# Design review of a minibinder against a bacterial response regulator

Target, a bacterial response regulator: MFKGRRYLVAEDNQINRIILTEMLTERGATLEQAQNGKEAVELFAESEPQRFDAVLMDAMMPVMDGYEATRAIRKLPRPDAQTTPIVALTANAYADDVKKALDSGMNAHVGKPFKIADLAKALDELQRDDDR

Starting binder: QPFDKRRYDLVPVKSEIDHKKGIVSAFVEYMRDGEVKKTEDVVKPLSLLSKKVVEAVEKDPSKMKEALKYLLA

Structure prediction before any mutation:
Amino acid sequence: MFKGRRYLVAEDNQINRIILTEMLTERGATLEQAQNGKEAVELFAESEPQRFDAVLMDAMMPVMDGYEATRAIRKLPRPDAQTTPIVALTANAYADDVKKALDSGMNAHVGKPFKIADLAKALDELQRDDDR
Amino acid sequence: QPFDKRRYDLVPVKSEIDHKKGIVSAFVEYMRDGEVKKTEDVVKPLSLLSKKVVEAVEKDPSKMKEALKYLLA
Repeated sequence: MFKGRRYLVAEDNQINRIILTEMLTERGATLEQAQNGKEAVELFAESEPQRFDAVLMDAMMPVMDGYEATRAIRKLPRPDAQTTPIVALTANAYADDVKKALDSGMNAHVGKPFKIADLAKALDELQRDDDR
Repeated sequence: QPFDKRRYDLVPVKSEIDHKKGIVSAFVEYMRDGEVKKTEDVVKPLSLLSKKVVEAVEKDPSKMKEALKYLLA
């Protein structure tokens, strides 16, 4: 499910970064990490086309938040900027955050604290390319 | 109906990592709308937290709050 996948993770909270990294790498994923939205945009922009199977984007970050970063990624002049799945990482129980995430160009959301089942569900629905 | 901890703000009133006993302990409040909705006394094996998480919390105790969310989830 995560095996052989590559993700860009943007999360400013160290505990959440450690947890995501351990959850995903233990299951065969490779991660690249950003601590704010600006770093996430830079890493995506500097990447080779199709490098990332998805982006896990914290909604609330310093310097540039996840909504701003998502809009910036979607404006990049490359086809995969429009098609790469972006999953919002959101704080508790927030219906308005879902609409804001979708309006910015995010494809799904997962609440904190992360559970592997919730991450798997969101990513599996977005990565439904059986040719992999 | 089960209490969904993710819908509340977890506030660690007290917490401690005890390497000699191999435990993490805490007293936590689950808050919503400015009110305490539930409390919990926590004593868990320290091994349930990864070494990197423990190191991060020891360098910055304010990180215990987020670590406890995963420990108690």

All structures and changes in binding described here are computed predictions, unconfirmed by measurement.

Step 1. The first swap is V53T, with the starting design as the reference. V53, in the binder's first helix, rests against target I18. V53T likely makes a poorer binder than the reference and is dropped. The threonine only grazes target I15 and I18, and binder Y70 loses its packing against I15. A hydroxyl in place of a methyl probably suits this hydrophobic patch poorly.

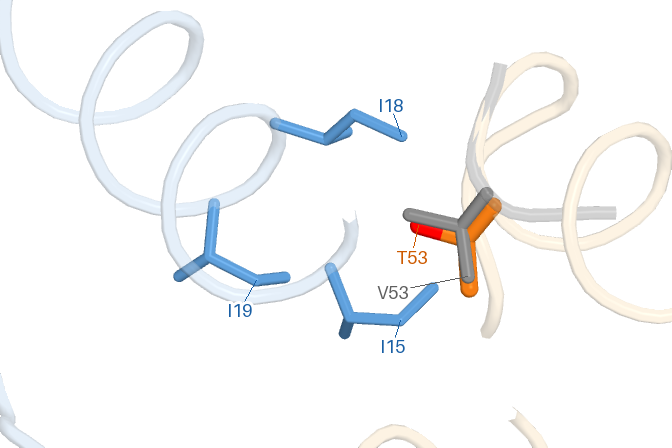
V53T beside target I15, I18 and I19, with the old side chain gray, the new one orange and target residues blue. Here and below, any dashes link polar atoms that lie close in one sampled model; a bond that most other predictions lack is treated as absent in the text.

Step 2. E66M replaces a second-helix glutamate that lies against target I15 and N16 and hydrogen bonds to N16. In the prediction, the variant behaves much like the reference, which stays. Methionine gives up the hydrogen bond but touches target N13 as well as I15 and N16, so broader packing may offset the loss.

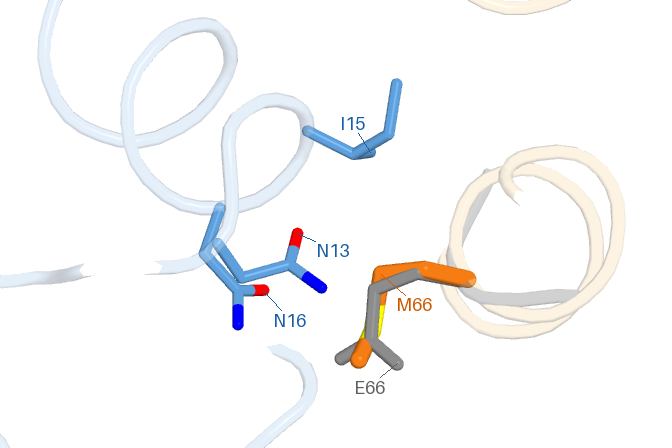
E66M with target N13, I15 and N16.

Step 3. R6H+E66R changes the same glutamate along with binder R6, a loop residue that touches target P113, sits near K115 and forms a salt bridge with D118. The predicted result is a loss of binding relative to the reference, and neither swap is kept. H6 has no lasting contact, while R66 still meets target I15 and N16 but without the hydrogen bond. Either swap could be responsible.

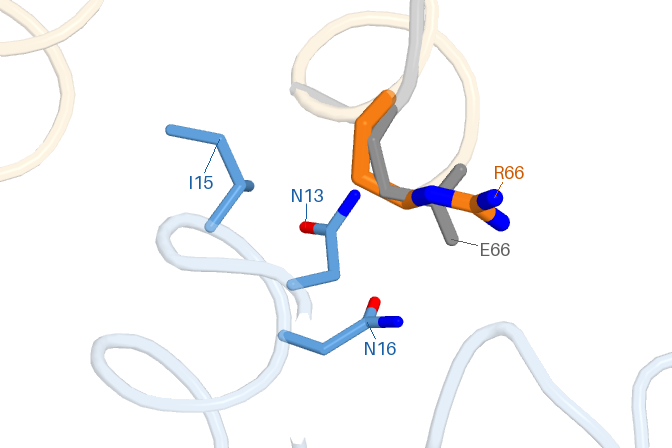
E66R with target N13, I15 and N16.

Step 4. E66H puts a ring in place of the glutamate that bonds to target N16. With it, the complex is predicted to be weaker, so E66 stays. Histidine hydrogen bonds to target N13 and touches N13 and I15, but leaves N16. Unlike flexible methionine, the ring may be unable to keep that contact.

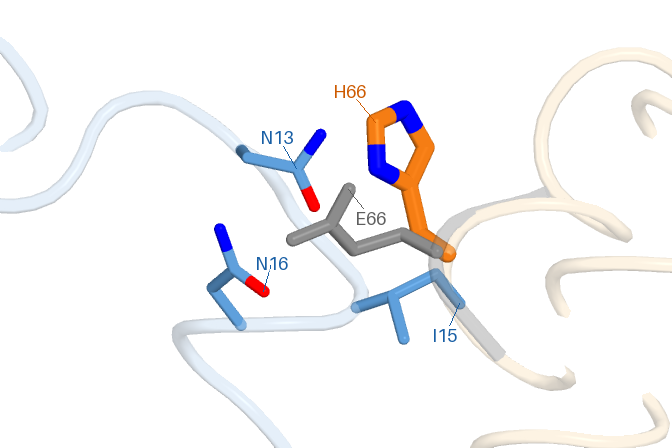
E66H with target N13, I15 and N16.

Step 5. K63Q alters a second-helix lysine that hydrogen bonds to target Q14 and lies against Q14 and I15. The variant is predicted to bind more strongly and becomes the reference. Glutamine keeps the contact with target I15 and moves the hydrogen bond to N13. A neutral amide may fit this amide-rich edge better than a charged amine, which is costly to strip of water.

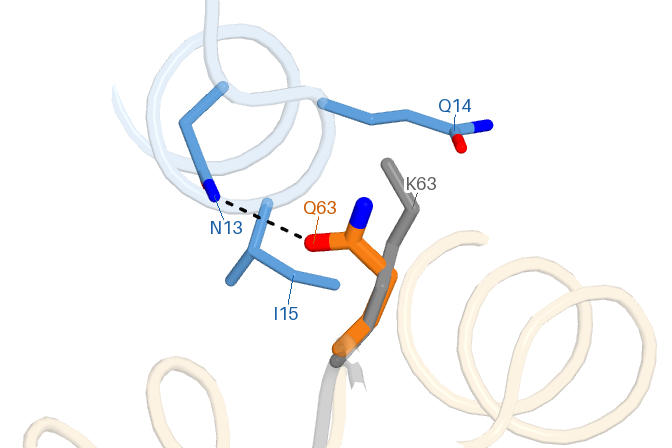
K63Q with target N13, Q14 and I15.

Step 6. S50E replaces a binder loop serine that hydrogen bonds to target E22. In short, predicted binding is far worse, and S50 stays. The variant cannot be placed reliably on the target, so its contacts are unknown. A plausible cause is that a small hydrogen bond donor becomes a larger acid facing another acid.

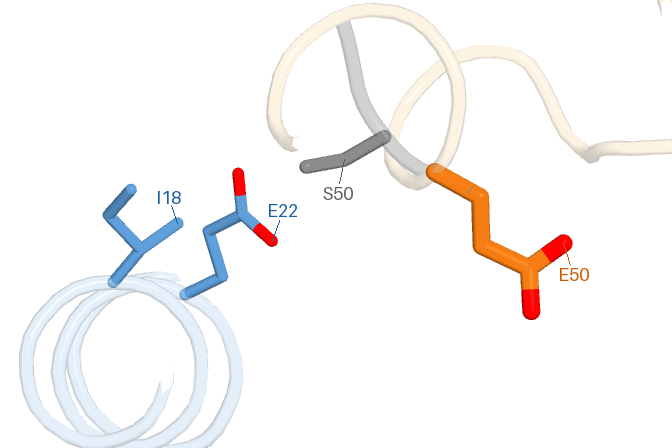
S50E laid onto the earlier design's pose, with target I18 and E22.

Step 7. K52M+V53I changes two first-helix residues that both lean on target I18. Binding is expected to be on par with the reference, and the pair is set aside. Both new side chains keep that contact, and I53 also reaches target I19. The patch seems to accept extra hydrophobic bulk without rewarding it, though the swaps could offset each other.

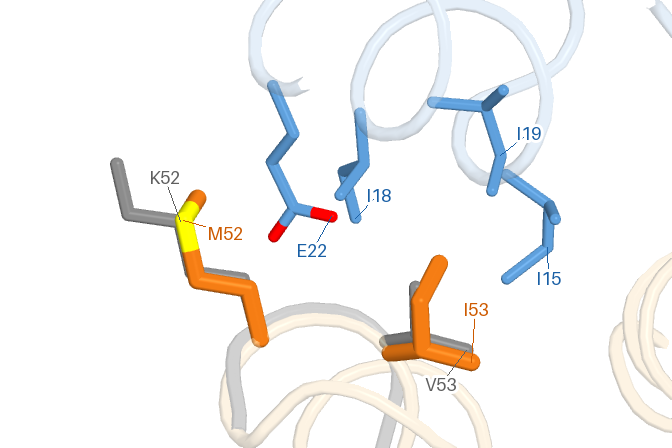
K52M+V53I with target I15, I18, I19 and E22.

Step 8. R6D reverses the charge of an arginine that, in the current reference, touches target P113 and sits near the positive K115. The variant is modelled as an equivalent binder and is not adopted. Aspartate finds no stable partner on the target. Lost packing may balance relieved repulsion, or the position may matter little.

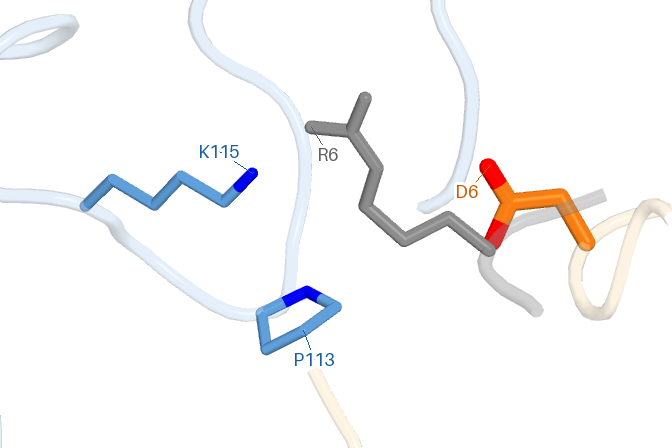
R6D with target P113 and K115.

Step 9. R6Q makes the same residue, beside target P113 and K115, neutral. The computed result is parity with the reference, so R6 remains. Glutamine also makes no persistent contact, while binder A73 settles against target P113. Since positive, negative and neutral side chains fare alike, binder position 6 probably contributes little.

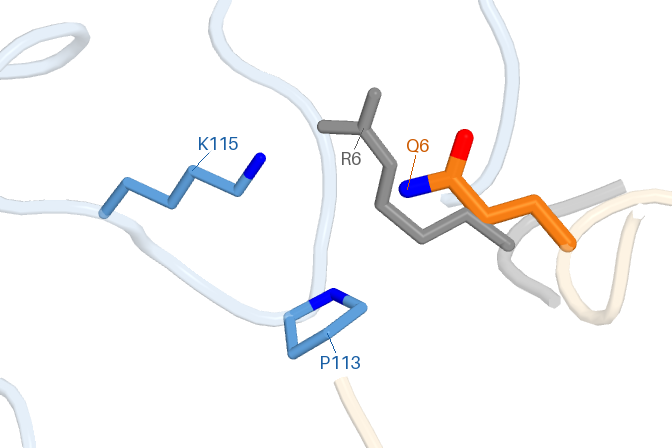
R6Q with target P113 and K115.

Step 10. E66R now comes alone, replacing the glutamate that touches target I15 and bonds to N16. The modelled complex is much weaker, and the swap is discarded. Arginine touches target N13, I15 and N16, but its hydrogen bond goes to N13, and binder A56 loses contact with target Q14. Its length and positive charge probably fit this site poorly, despite the packing.

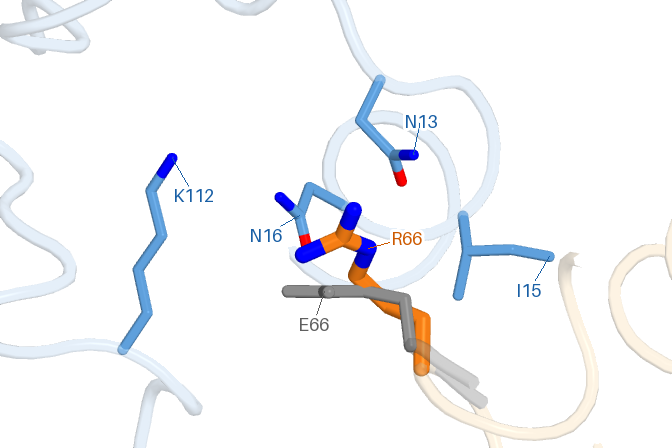
E66R with target N13, I15, N16 and K112.

Step 11. K52N+A73Y changes the lysine resting on target I18 and the binder's last residue, which only brushes target P113. The variant is expected to bind more strongly, and both swaps join K63Q in the reference. N52 hydrogen bonds to target E22, and Y73 lies against target P113. Binder V53 adds contacts with target I15 and I19, while binder Y70 loses its packing against target N16. An amide donor suits a carboxylate and an aromatic ring suits proline, so either swap or both may supply the gain.

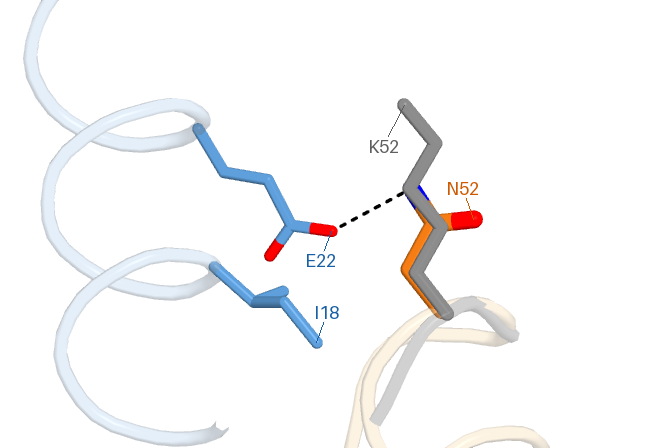
K52N with target I18 and E22.

Step 12. K69V+Y70I alters two second-helix neighbors. K69 touches target P113, while Y70 fits against target I15, I19, P113 and F114 and hydrogen bonds to N16 and the F114 backbone. The prediction, in brief, is far worse binding, and the reference stands. No dependable bound structure emerges. Losing the tyrosine's broad contacts is a likely cause, but this pair cannot separate the swaps.

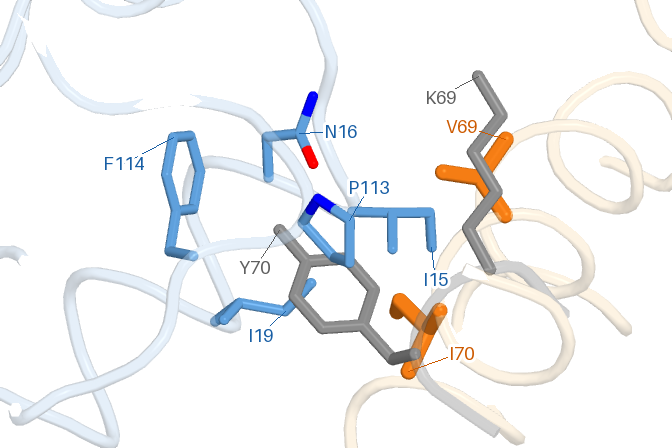
K69V+Y70I with target I15, N16, I19, P113 and F114.

Step 13. E66D+K69Y shortens the glutamate that now touches target N13, I15 and N16 and bonds to N16, and replaces the lysine on target P113. The pair is predicted to make a poorer binder and is dropped. D66 bonds to target N13 and touches I15 but loses N16, while Y69 keeps the proline contact. New hydrogen bonds, from binder Q63 to target Q14 and from the binder Y73 backbone to target K115, do not make up the difference. Aspartate may be too short despite keeping the charge, although K69Y could share the blame.

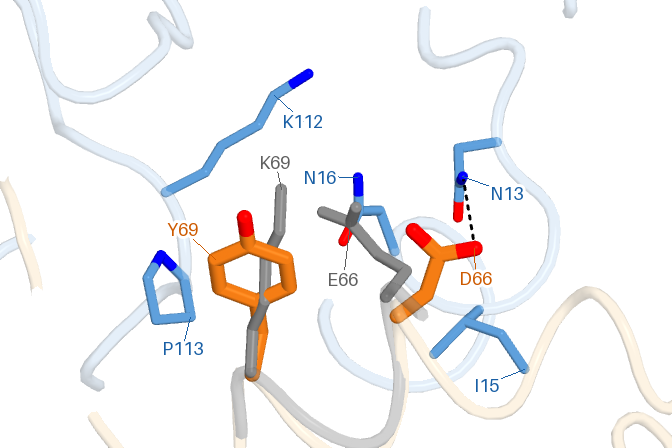
E66D+K69Y with target N13, I15, N16, K112 and P113.

Step 14. Y70I alone replaces the tyrosine that spans from target I15, N16 and I19 to P113 and F114. The variant is modelled as a severely compromised binder, so Y70 stays. Isoleucine reaches only target I19. Binder V53, E66 and K69 also lose their packing against target I19, N16 and P113, respectively. The ring and hydroxyl appear to seat the surrounding interface, and their removal could by itself account for step 12.

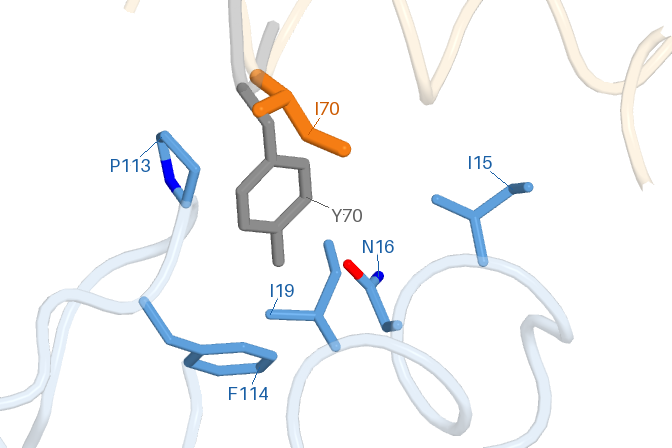
Y70I with target I15, N16, I19, P113 and F114.

Step 15. N52E+Q63K replaces the binder amides that bond to target E22 and N13, respectively. With both swaps in, the predicted complex is weaker, and neither is kept. E52 touches target I18 but brings its negative charge near E22, while K63 meets target Q14 and I15 without a hydrogen bond. Repulsion and the reversal of step 5 are both plausible causes, and neither is isolated here.

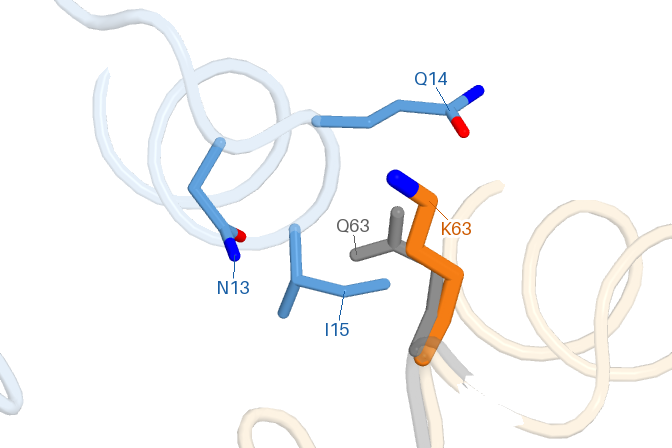
Q63K with target N13, Q14 and I15.

Step 16. Y73F removes the hydroxyl from the binder ring on target P113. The computed binding is about the same, and the reference keeps Y73. Phenylalanine makes the same contact, which suggests that the hydroxyl adds little here.

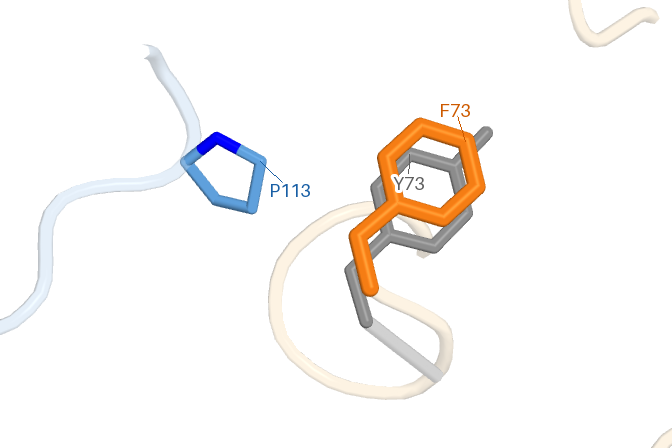
Y73F with target P113.

The best design is the reference from step 11, K52N+K63Q+A73Y. It is predicted to bind better than the start, and its interface is modelled with confidence.

Final binder: QPFDKRRYDLVPVKSEIDHKKGIVSAFVEYMRDGEVKKTEDVVKPLSLLSKNVVEAVEKDPSQMKEALKYLLY

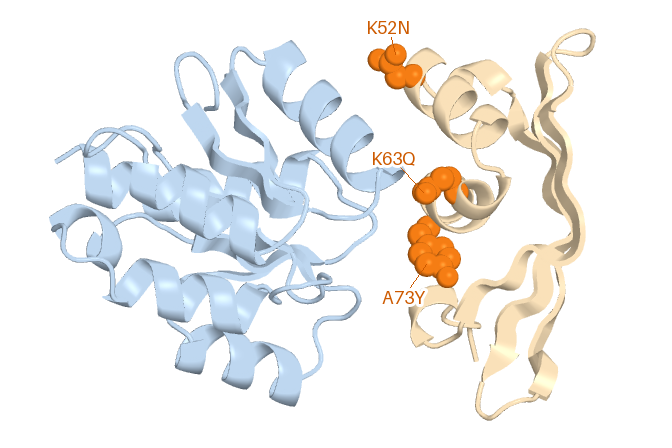
The final complex, with the target pale blue, the binder pale orange and side chains that differ from the start as orange spheres.

The predictions favor a binder built around a tyrosine at position 70, bridging the target helix at I15, N16 and I19 and the target loop at P113 and F114. Binder position 53 should be hydrophobic, valine or perhaps isoleucine, against target I15, I18 and I19. At binder position 66, glutamate or methionine keeps contact with target N16 without adding positive charge.

Around this core, the predictions favor neutral hydrogen bonding groups: binder Q63 for target N13, and binder S50 and N52 for target E22. Tyrosine or phenylalanine at binder position 73 covers target P113, alongside binder K69, though the benefits of N52 and the ring are seen only together. Binder position 6 tolerates varied charge.

They disfavor acids near target E22, threonine at binder position 53, lysine at 63, and arginine, histidine or possibly aspartate at 66. The largest predicted losses from single swaps come from S50E, E66R and Y70I.